Scientist: The starting design is a nanobody against a bacterial BolA family transcriptional regulator.

Target: MDSQALYAILAEALPEAELKINGGEGKYSVSVVGSVFEGLTSVKRQQFIYQFINEHINSGEIHAVTMQLQTPSEKLVSEPT

Starting nanobody: QVQLQESGGGLVQAGGSLRLSCAASGTTVSDNVDGWYRQAPGKEREFVAAINSAGGTAYADSVKGRFTISRDNAKNTVYLQMNSLKPEDTAVYYCAVLEYDESTPKLYQYWGQGTQVTVSS

Folding the sequences together gives this model.
């Protein structure tokens, strides 16, 4: 699956979120910063994102996705080394 | 045995409103991600709205401001309030629940049978 196609799927569903996607050829790293994640555990955040791409995972278009899913507050605190 | 049953579809004039319902059994809507999708003839199924376990929502741009997803946890039911309907909203609307089973650590996606919404000009 083209990484731009994956970006378009998530951007349409989450237009107010900050998205960064790297990778290709079925292996992707996805970073999402959005207030939609407030109140969710890490597993529940992943669950929310998977609903948009689950059919592509099942079809084999996506083989692996690594996710970093943060609220805006968490991104500010976790700004890194 | 997860079952999702949609209702509330029908024929409505442009500018009108409908409320879709999705009654769930065999799963708990408040613990999961619930969604509405639609498929128009000759087109691929597209995302409409979603609500997560903490009440956070997402909407497709084409429906934002007109459609509202909600749920009633006591009735185990998900709703889609559709206002200011347009002919372009004509489609079969599907309820979906994405369930995470911590005991198997697997994701399970369940679909309803669909309900027809037709918006006439």
């Amino acid at each position: 699956m083209d990484s731009q196609a994956l970006y378009a799927i998530l951007a349409e569903a989450l237009p107010e979120a900050e998205l960064k996607i790297n990778g290709g050829e079925g292996k992707y790293s996805v970073s999402v910063v959005g207030s939609v994640f407030e109140g969710l555990t890490s597993v529940k955040r992943q669950q929310f994102i998977y609903q948009f791409i689950n059919e592509h995972i099942n079809s084999g278009e996506i083989h692996a996705v690594t996710m970093q899913l943060q609220t805006p507050s968490e991104k500010l605190v976790s700004e890194p080394t | 045995q997860v079952q999702l049953q949609e209702s509330g579809g029908g024929l409505v004039q442009a500018g009108g409103s409908l409320r879709l319902s999705c009654a769930a059994s065999g799963t708990t809507v408040s613990d999961n991600v619930d969604g509405w999708y639609r498929q128009a003839p000759g087109k691929e199924r597209e995302f409409v709205a979603a609500i997560n376990s903490a009440g956070g929502t997402a909407y497709a741009d084409s429906v934002k401001g007109r459609f509202t997803i909600s749920r009633d946890n006591a009735k185990n039911t998900v709703y889609l309030q559709m206002n200011s309907l347009k002919p372009e909203d004509t489609a079969v609307y599907y309820c979906a629940v994405l369930e995470y089973d911590e005991s198997t650590p697997k994701l399970y996606q369940y679909w309803g049978q669909g309900t027809q919404v037709t918006v006439s000009s």

Numbering runs sequentially along each chain. How does the nanobody sit?

Colleague: Mostly against helices. Its CDR1 Val33 and CDR3 Leu98 and Leu107 cover the target's surface around Gln47, Phe48, Tyr50 and Gln51, while CDR2 reaches the loop at Gly39 and Leu40. The framework contributes too: Phe47 rests on target Ala13 and Phe52, and Arg45 and Lys64 form salt bridges with target Glu55 and Glu16, respectively. Every structure and binding outcome here is a computer prediction, not a measurement.

Scientist: With that design as the reference, the first round makes D31E and D34Q in CDR1. Asp31's backbone hydrogen-bonds to target Lys44, and Asp34 grazes target Gln51. What happens?

Colleague: The variant ranks about level, so neither change is kept. Its pose is too uncertain to show what the longer side chains do.

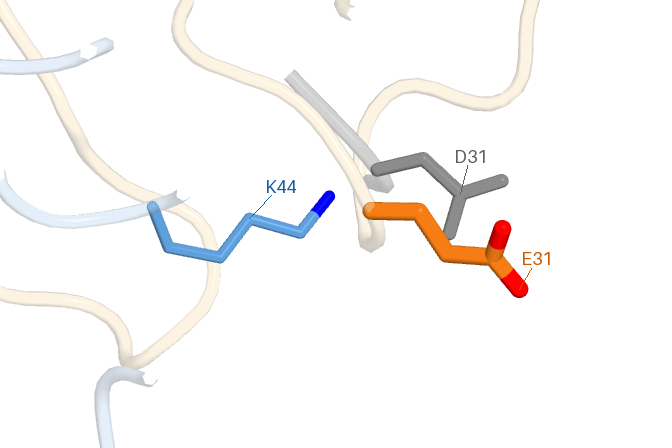
D31E beside target Lys44, with the old side chain gray, the new one orange and target residues blue. The close-ups each come from a single predicted structure, whose polar contacts are dashed; the text counts only contacts that most of the models share.

Scientist: Next come A58L and Y100R. Ala58 in CDR2 lightly touches the target's Ala13, Leu14, Phe48 and Phe52, and Tyr100 in CDR3 lies against its Val43.

Colleague: That pair ranks worse, with no dependable pose. Leucine may crowd the interface, or arginine may suit nonpolar Val43 poorly, but this round cannot separate them.

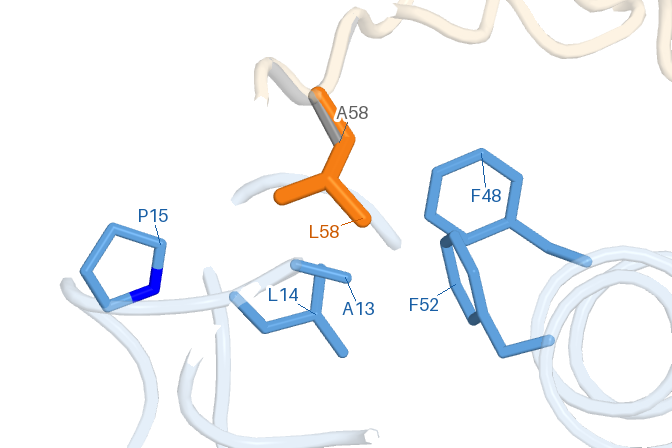
A58L, overlaid on the earlier pose, near target Ala13, Leu14, Phe48 and Phe52.

Scientist: What about L98F? Leu98 nestles against target Gln47, Tyr50 and Gln51, and its backbone hydrogen-bonds to Gln47.

Colleague: It scores below the reference. The placement is unreliable, so I can only infer that a broad, rigid ring fits badly among those helix side chains.

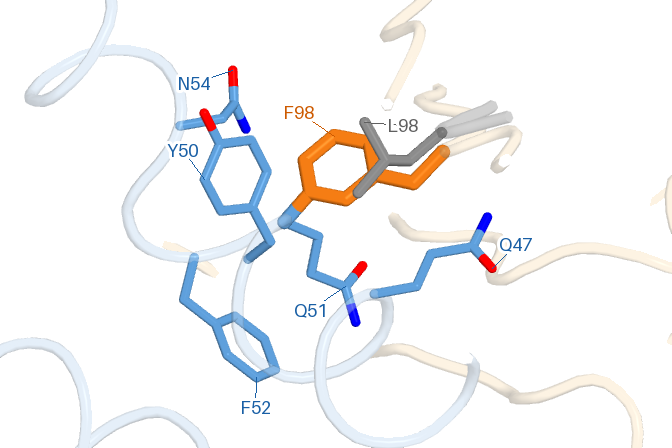
L98F with target Gln47, Tyr50, Gln51 and Asn54.

Scientist: And A58L alone, where alanine skims the target's nonpolar patch around Phe48 and Phe52?

Colleague: It ranks worse by itself too, again without a clear pose. Leucine's chemistry matches the patch, so size is the likelier problem: light contact need not mean spare room.

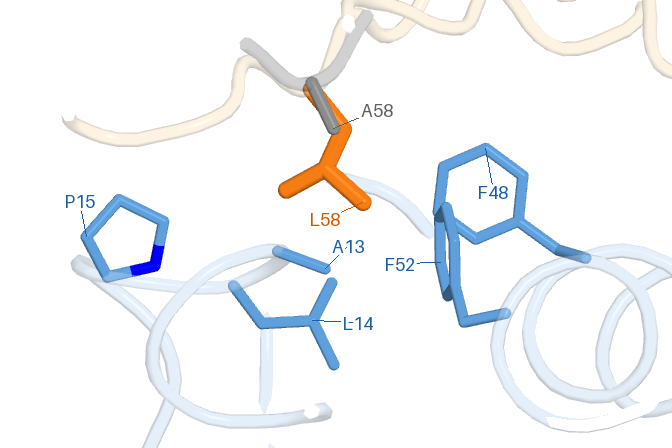
A58L facing target Ala13, Leu14, Phe48 and Phe52.

Scientist: Now N52L in CDR2. Asn52 hydrogen-bonds to the backbone of target Val36 and leans on Leu40 and Phe48.

Colleague: The result falls below the reference, and its geometry is uncertain. Leucine's side chain cannot hydrogen-bond, which may leave the Val36 backbone without a partner.

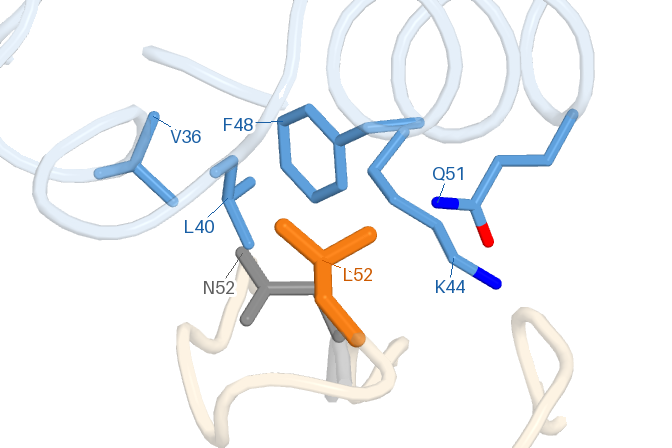
N52L near target Val36, Leu40 and Phe48.

Scientist: How does L98K fare, in leucine's place against target Gln47, Tyr50 and Gln51?

Colleague: Lysine ranks worse. No pose can be trusted, but partly burying a charge among neutral residues would plausibly be costly.

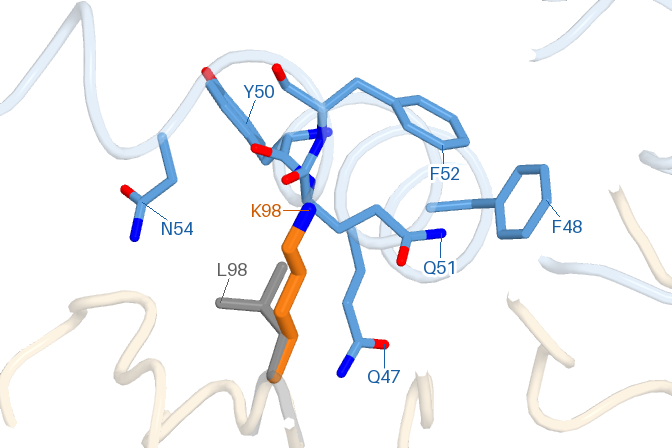
L98K, overlaid on the earlier pose, with target Gln47, Tyr50 and Gln51.

Scientist: Then L98I, an isomer of leucine facing the same target residues?

Colleague: It scores below the reference, with no settled placement. Size and hydrophobicity hardly differ, so I suspect shape: isoleucine branches right beside the backbone, which here bonds to target Gln47.

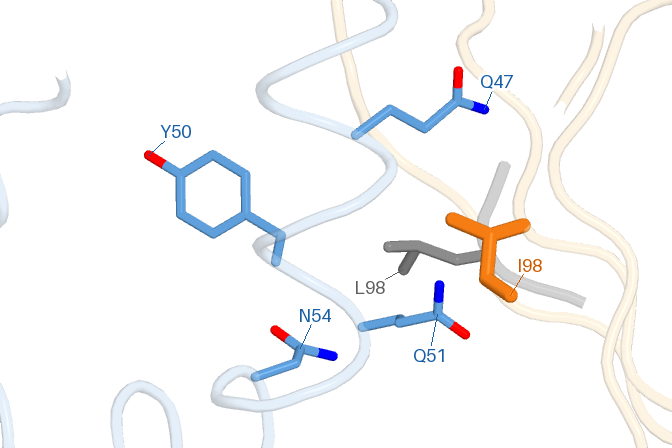
L98I beside target Gln47, Tyr50, Gln51 and Asn54.

Scientist: The next round is N52H, replacing the asparagine that bonds to target Val36 and touches Leu40 and Phe48.

Colleague: This ranks better and becomes the reference. His52 keeps the hydrogen bond and the packing, and the nanobody's Gln109 gains a hydrogen bond to target Gln51. Histidine offers a polar nitrogen, which leucine lacks, plus a flat ring that may suit the nonpolar neighbors. Its partners are unchanged, though, so the contacts explain the gain only partly.

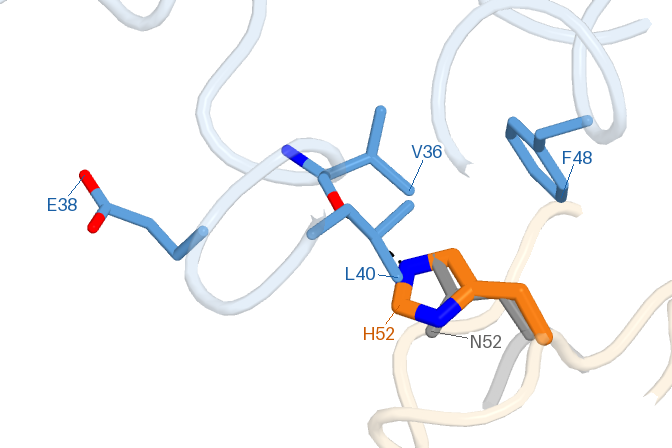
N52H with target Val36, Glu38, Leu40 and Phe48.

Scientist: On that background come L98M and L107F in CDR3. Both leucines contact target Gln47 and Tyr50, and Leu98 also meets Gln51.

Colleague: Together they score above the reference, and both carry forward. Met98 retains leucine's contacts and reaches target Asn54, while Phe107 adds target Val43 and Gln46. The nanobody's Asn32 and Tyr37 pick up hydrogen bonds to target Gln47 and Gln51, respectively, although its Gln109 loses Gln51 and its Ala54 loses Leu40. Wider coverage of the helix probably helps, with flexible, uncharged methionine fitting where phenylalanine, lysine and isoleucine seem not to. Neither change can claim the credit alone.

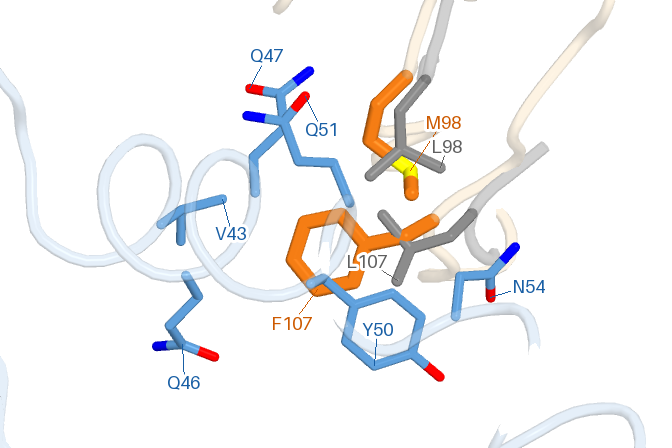
L98M and L107F along target Val43, Gln46, Gln47, Tyr50, Gln51 and Asn54.

Scientist: What of D31E with H52N? Asp31 holds target Lys44 through its backbone, and His52 engages target Val36, Leu40 and Phe48.

Colleague: They rank about the same, so the reference stands. Both positions keep their contacts. The nanobody's Ala50 and Ala54 gain packing on target Phe48 and Leu40, respectively, but its Glu46 approaches the like-charged target Glu12. Histidine's edge over asparagine may depend on context, or the accompanying change may mask it.

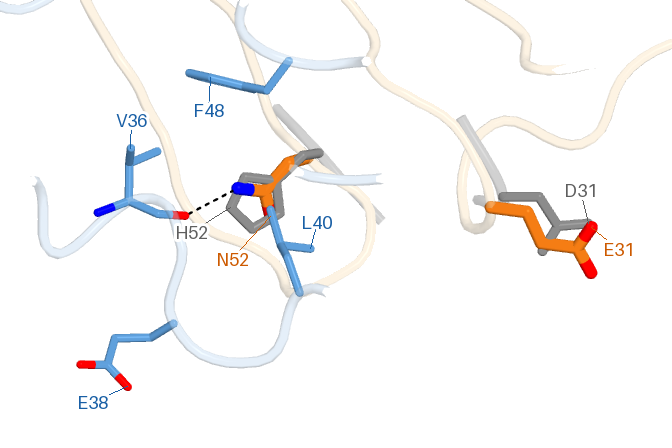
H52N, made together with D31E, near target Val36, Glu38, Leu40 and Phe48.

Scientist: Next are Y59W and F107I. Tyr59 in CDR2 brushes target Glu12, Ala13 and Pro15, and Phe107 spans target Val43, Gln46, Gln47 and Tyr50.

Colleague: That variant ranks far worse and has no credible pose. Isoleucine could forfeit the ring's coverage, tryptophan could be too bulky, or both.

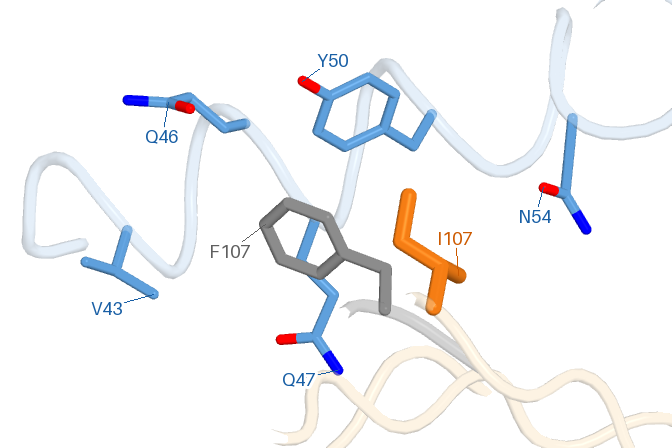
F107I with target Val43, Gln46, Gln47, Tyr50 and Asn54.

Scientist: And G35Q in CDR1, where glycine only just meets target Gln51?

Colleague: It scores far below the reference. Without a reliable structure this is inference, but having no side chain may be what lets the target's helix come so close. Glutamine could also disturb the nanobody's own packing.

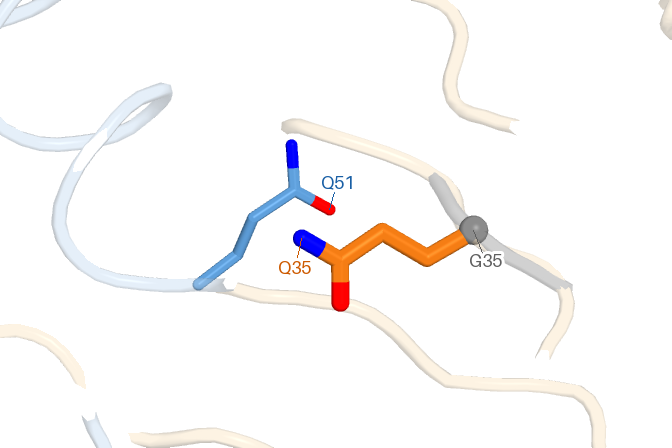
G35Q, overlaid on the earlier pose, beside target Gln51.

Scientist: Now Y59H, at the tyrosine lying loosely against target Glu12, Ala13 and Pro15.

Colleague: Histidine ranks better, giving a new reference. It makes the same faint contacts, while the backbone of the nanobody's Ser62 gains a hydrogen bond to target Glu12. The smaller ring may let the neighboring framework settle closer, an indirect benefit.

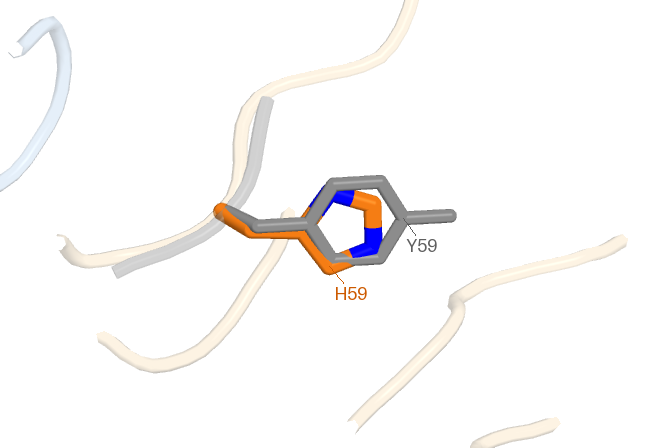
Y59H, with no target residue close enough to be drawn.

Scientist: What does Y100S do, given that Tyr100 rests on target Val43?

Colleague: It lands below the reference. Serine loses Val43 and only skims target Lys44 and Gln47, though the nanobody's Lys64 gains packing on target Glu16. A short polar side chain probably cannot replace the ring's nonpolar cover.

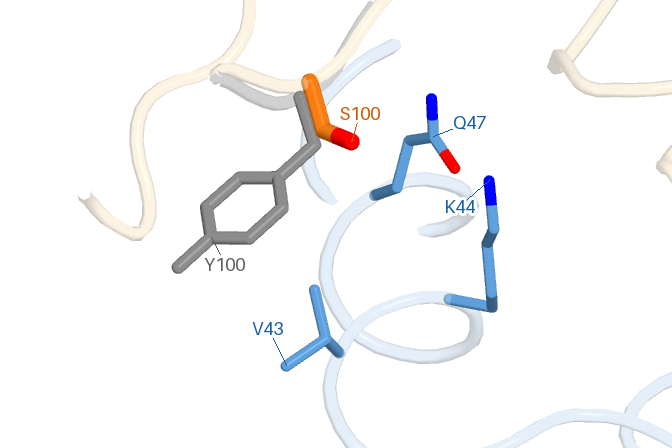
Y100S near target Val43, Lys44 and Gln47.

Scientist: Then M98L with F107L, restoring both leucines. Met98 and Phe107 together cover the target's helix from Val43 to Asn54.

Colleague: The reversal ranks worse. Leu98 no longer reaches target Asn54, Leu107 keeps only target Tyr50, and the nanobody's Tyr37 loses a hydrogen bond to target Gln51. Its Ala54 and Gln109 recover their earlier contacts, apparently without compensating. That supports the pair but still does not separate its members.

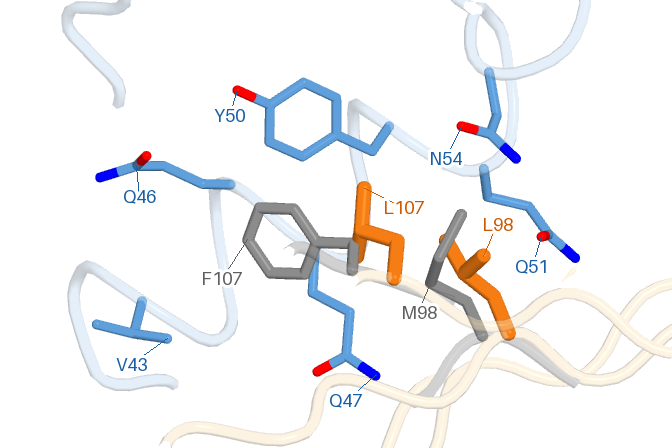
M98L and F107L along target Val43, Gln46, Gln47, Tyr50, Gln51 and Asn54.

Scientist: How about D31E with P105G? Asp31 has its backbone bond to target Lys44, and Pro105 in CDR3 makes no lasting contact.

Colleague: The ranking is essentially unchanged, and neither is kept. Glu31 preserves the bond and Gly105 stays clear of the target. A bond made by the backbone plausibly cares little about side-chain length.

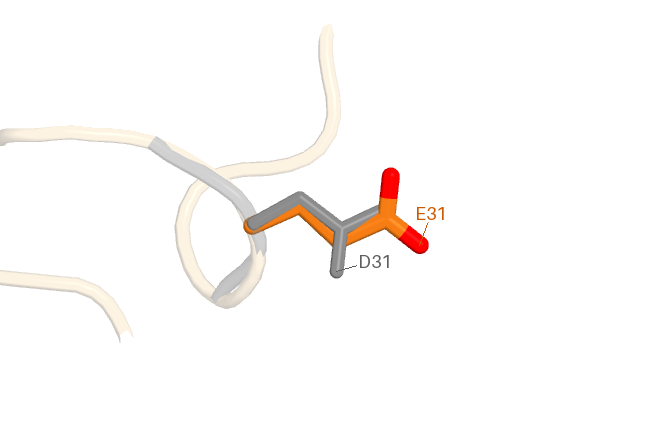
D31E, with no target residue close enough to be drawn.

Scientist: And F107W, where phenylalanine lies across target Val43, Gln46, Gln47 and Tyr50?

Colleague: Tryptophan scores far below the reference, with no convincing placement. Its double ring may overfill a site that a single ring covers well.

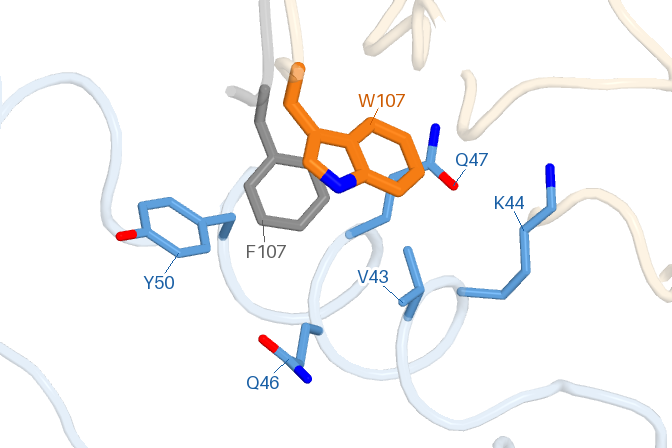
F107W, overlaid on the earlier pose, with target Val43, Lys44, Gln46, Gln47 and Tyr50.

Scientist: What about A54V in CDR2, where alanine touches target Gly39?

Colleague: It ranks on a par with the reference and is not kept. Valine also reaches target Leu40, but that extra touch seems to add little.

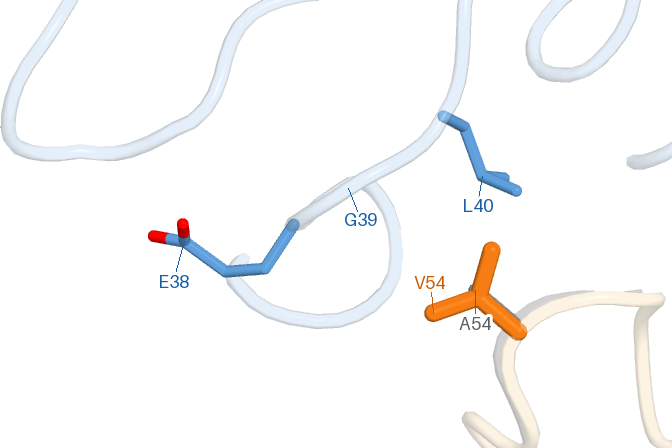
A54V beside target Glu38, Gly39 and Leu40.

Scientist: Which design comes out best overall?

Colleague: The one carrying N52H, Y59H, L98M and L107F. It ranks far better than the start, and its predicted interface is moderately confident.

Final nanobody: QVQLQESGGGLVQAGGSLRLSCAASGTTVSDNVDGWYRQAPGKEREFVAAIHSAGGTAHADSVKGRFTISRDNAKNTVYLQMNSLKPEDTAVYYCAVMEYDESTPKFYQYWGQGTQVTVSS

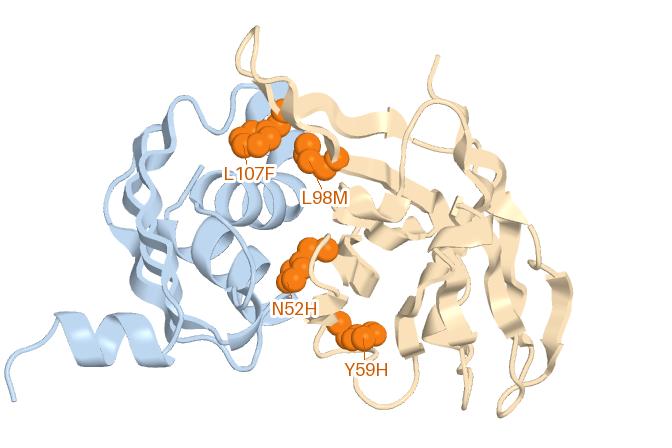
The final complex, with the target pale blue, the nanobody pale orange and the side chains that differ from the start as orange spheres.

Scientist: So what does this target want from a binder?

Colleague: The predictions favor broad, well-fitted coverage of its helix from Val43 to Asn54. On the nanobody, that means flexible, nonpolar Met98 paired with the single ring of Phe107, and Tyr100 over target Val43. Around them, Val33 adds packing, while Asn32, Tyr37 and Gln109 hydrogen-bond to target Gln47, Gln51 and Asn54, respectively.

Nanobody position 52 appears to need a side chain that can bond to the target's Val36 backbone while lying against Leu40 and Phe48, as histidine and asparagine do. Histidine is favored over tyrosine at 59, near where framework residues 60 to 62 meet target Glu12. The framework's Phe47 packing and its Arg45 and Lys64 salt bridges persist, though no round tests them.

The predictions also favor keeping the nanobody's Gly35 and Ala58 small, and avoiding leucine at 52, serine at 100, tryptophan at 107, and phenylalanine, lysine or isoleucine at 98.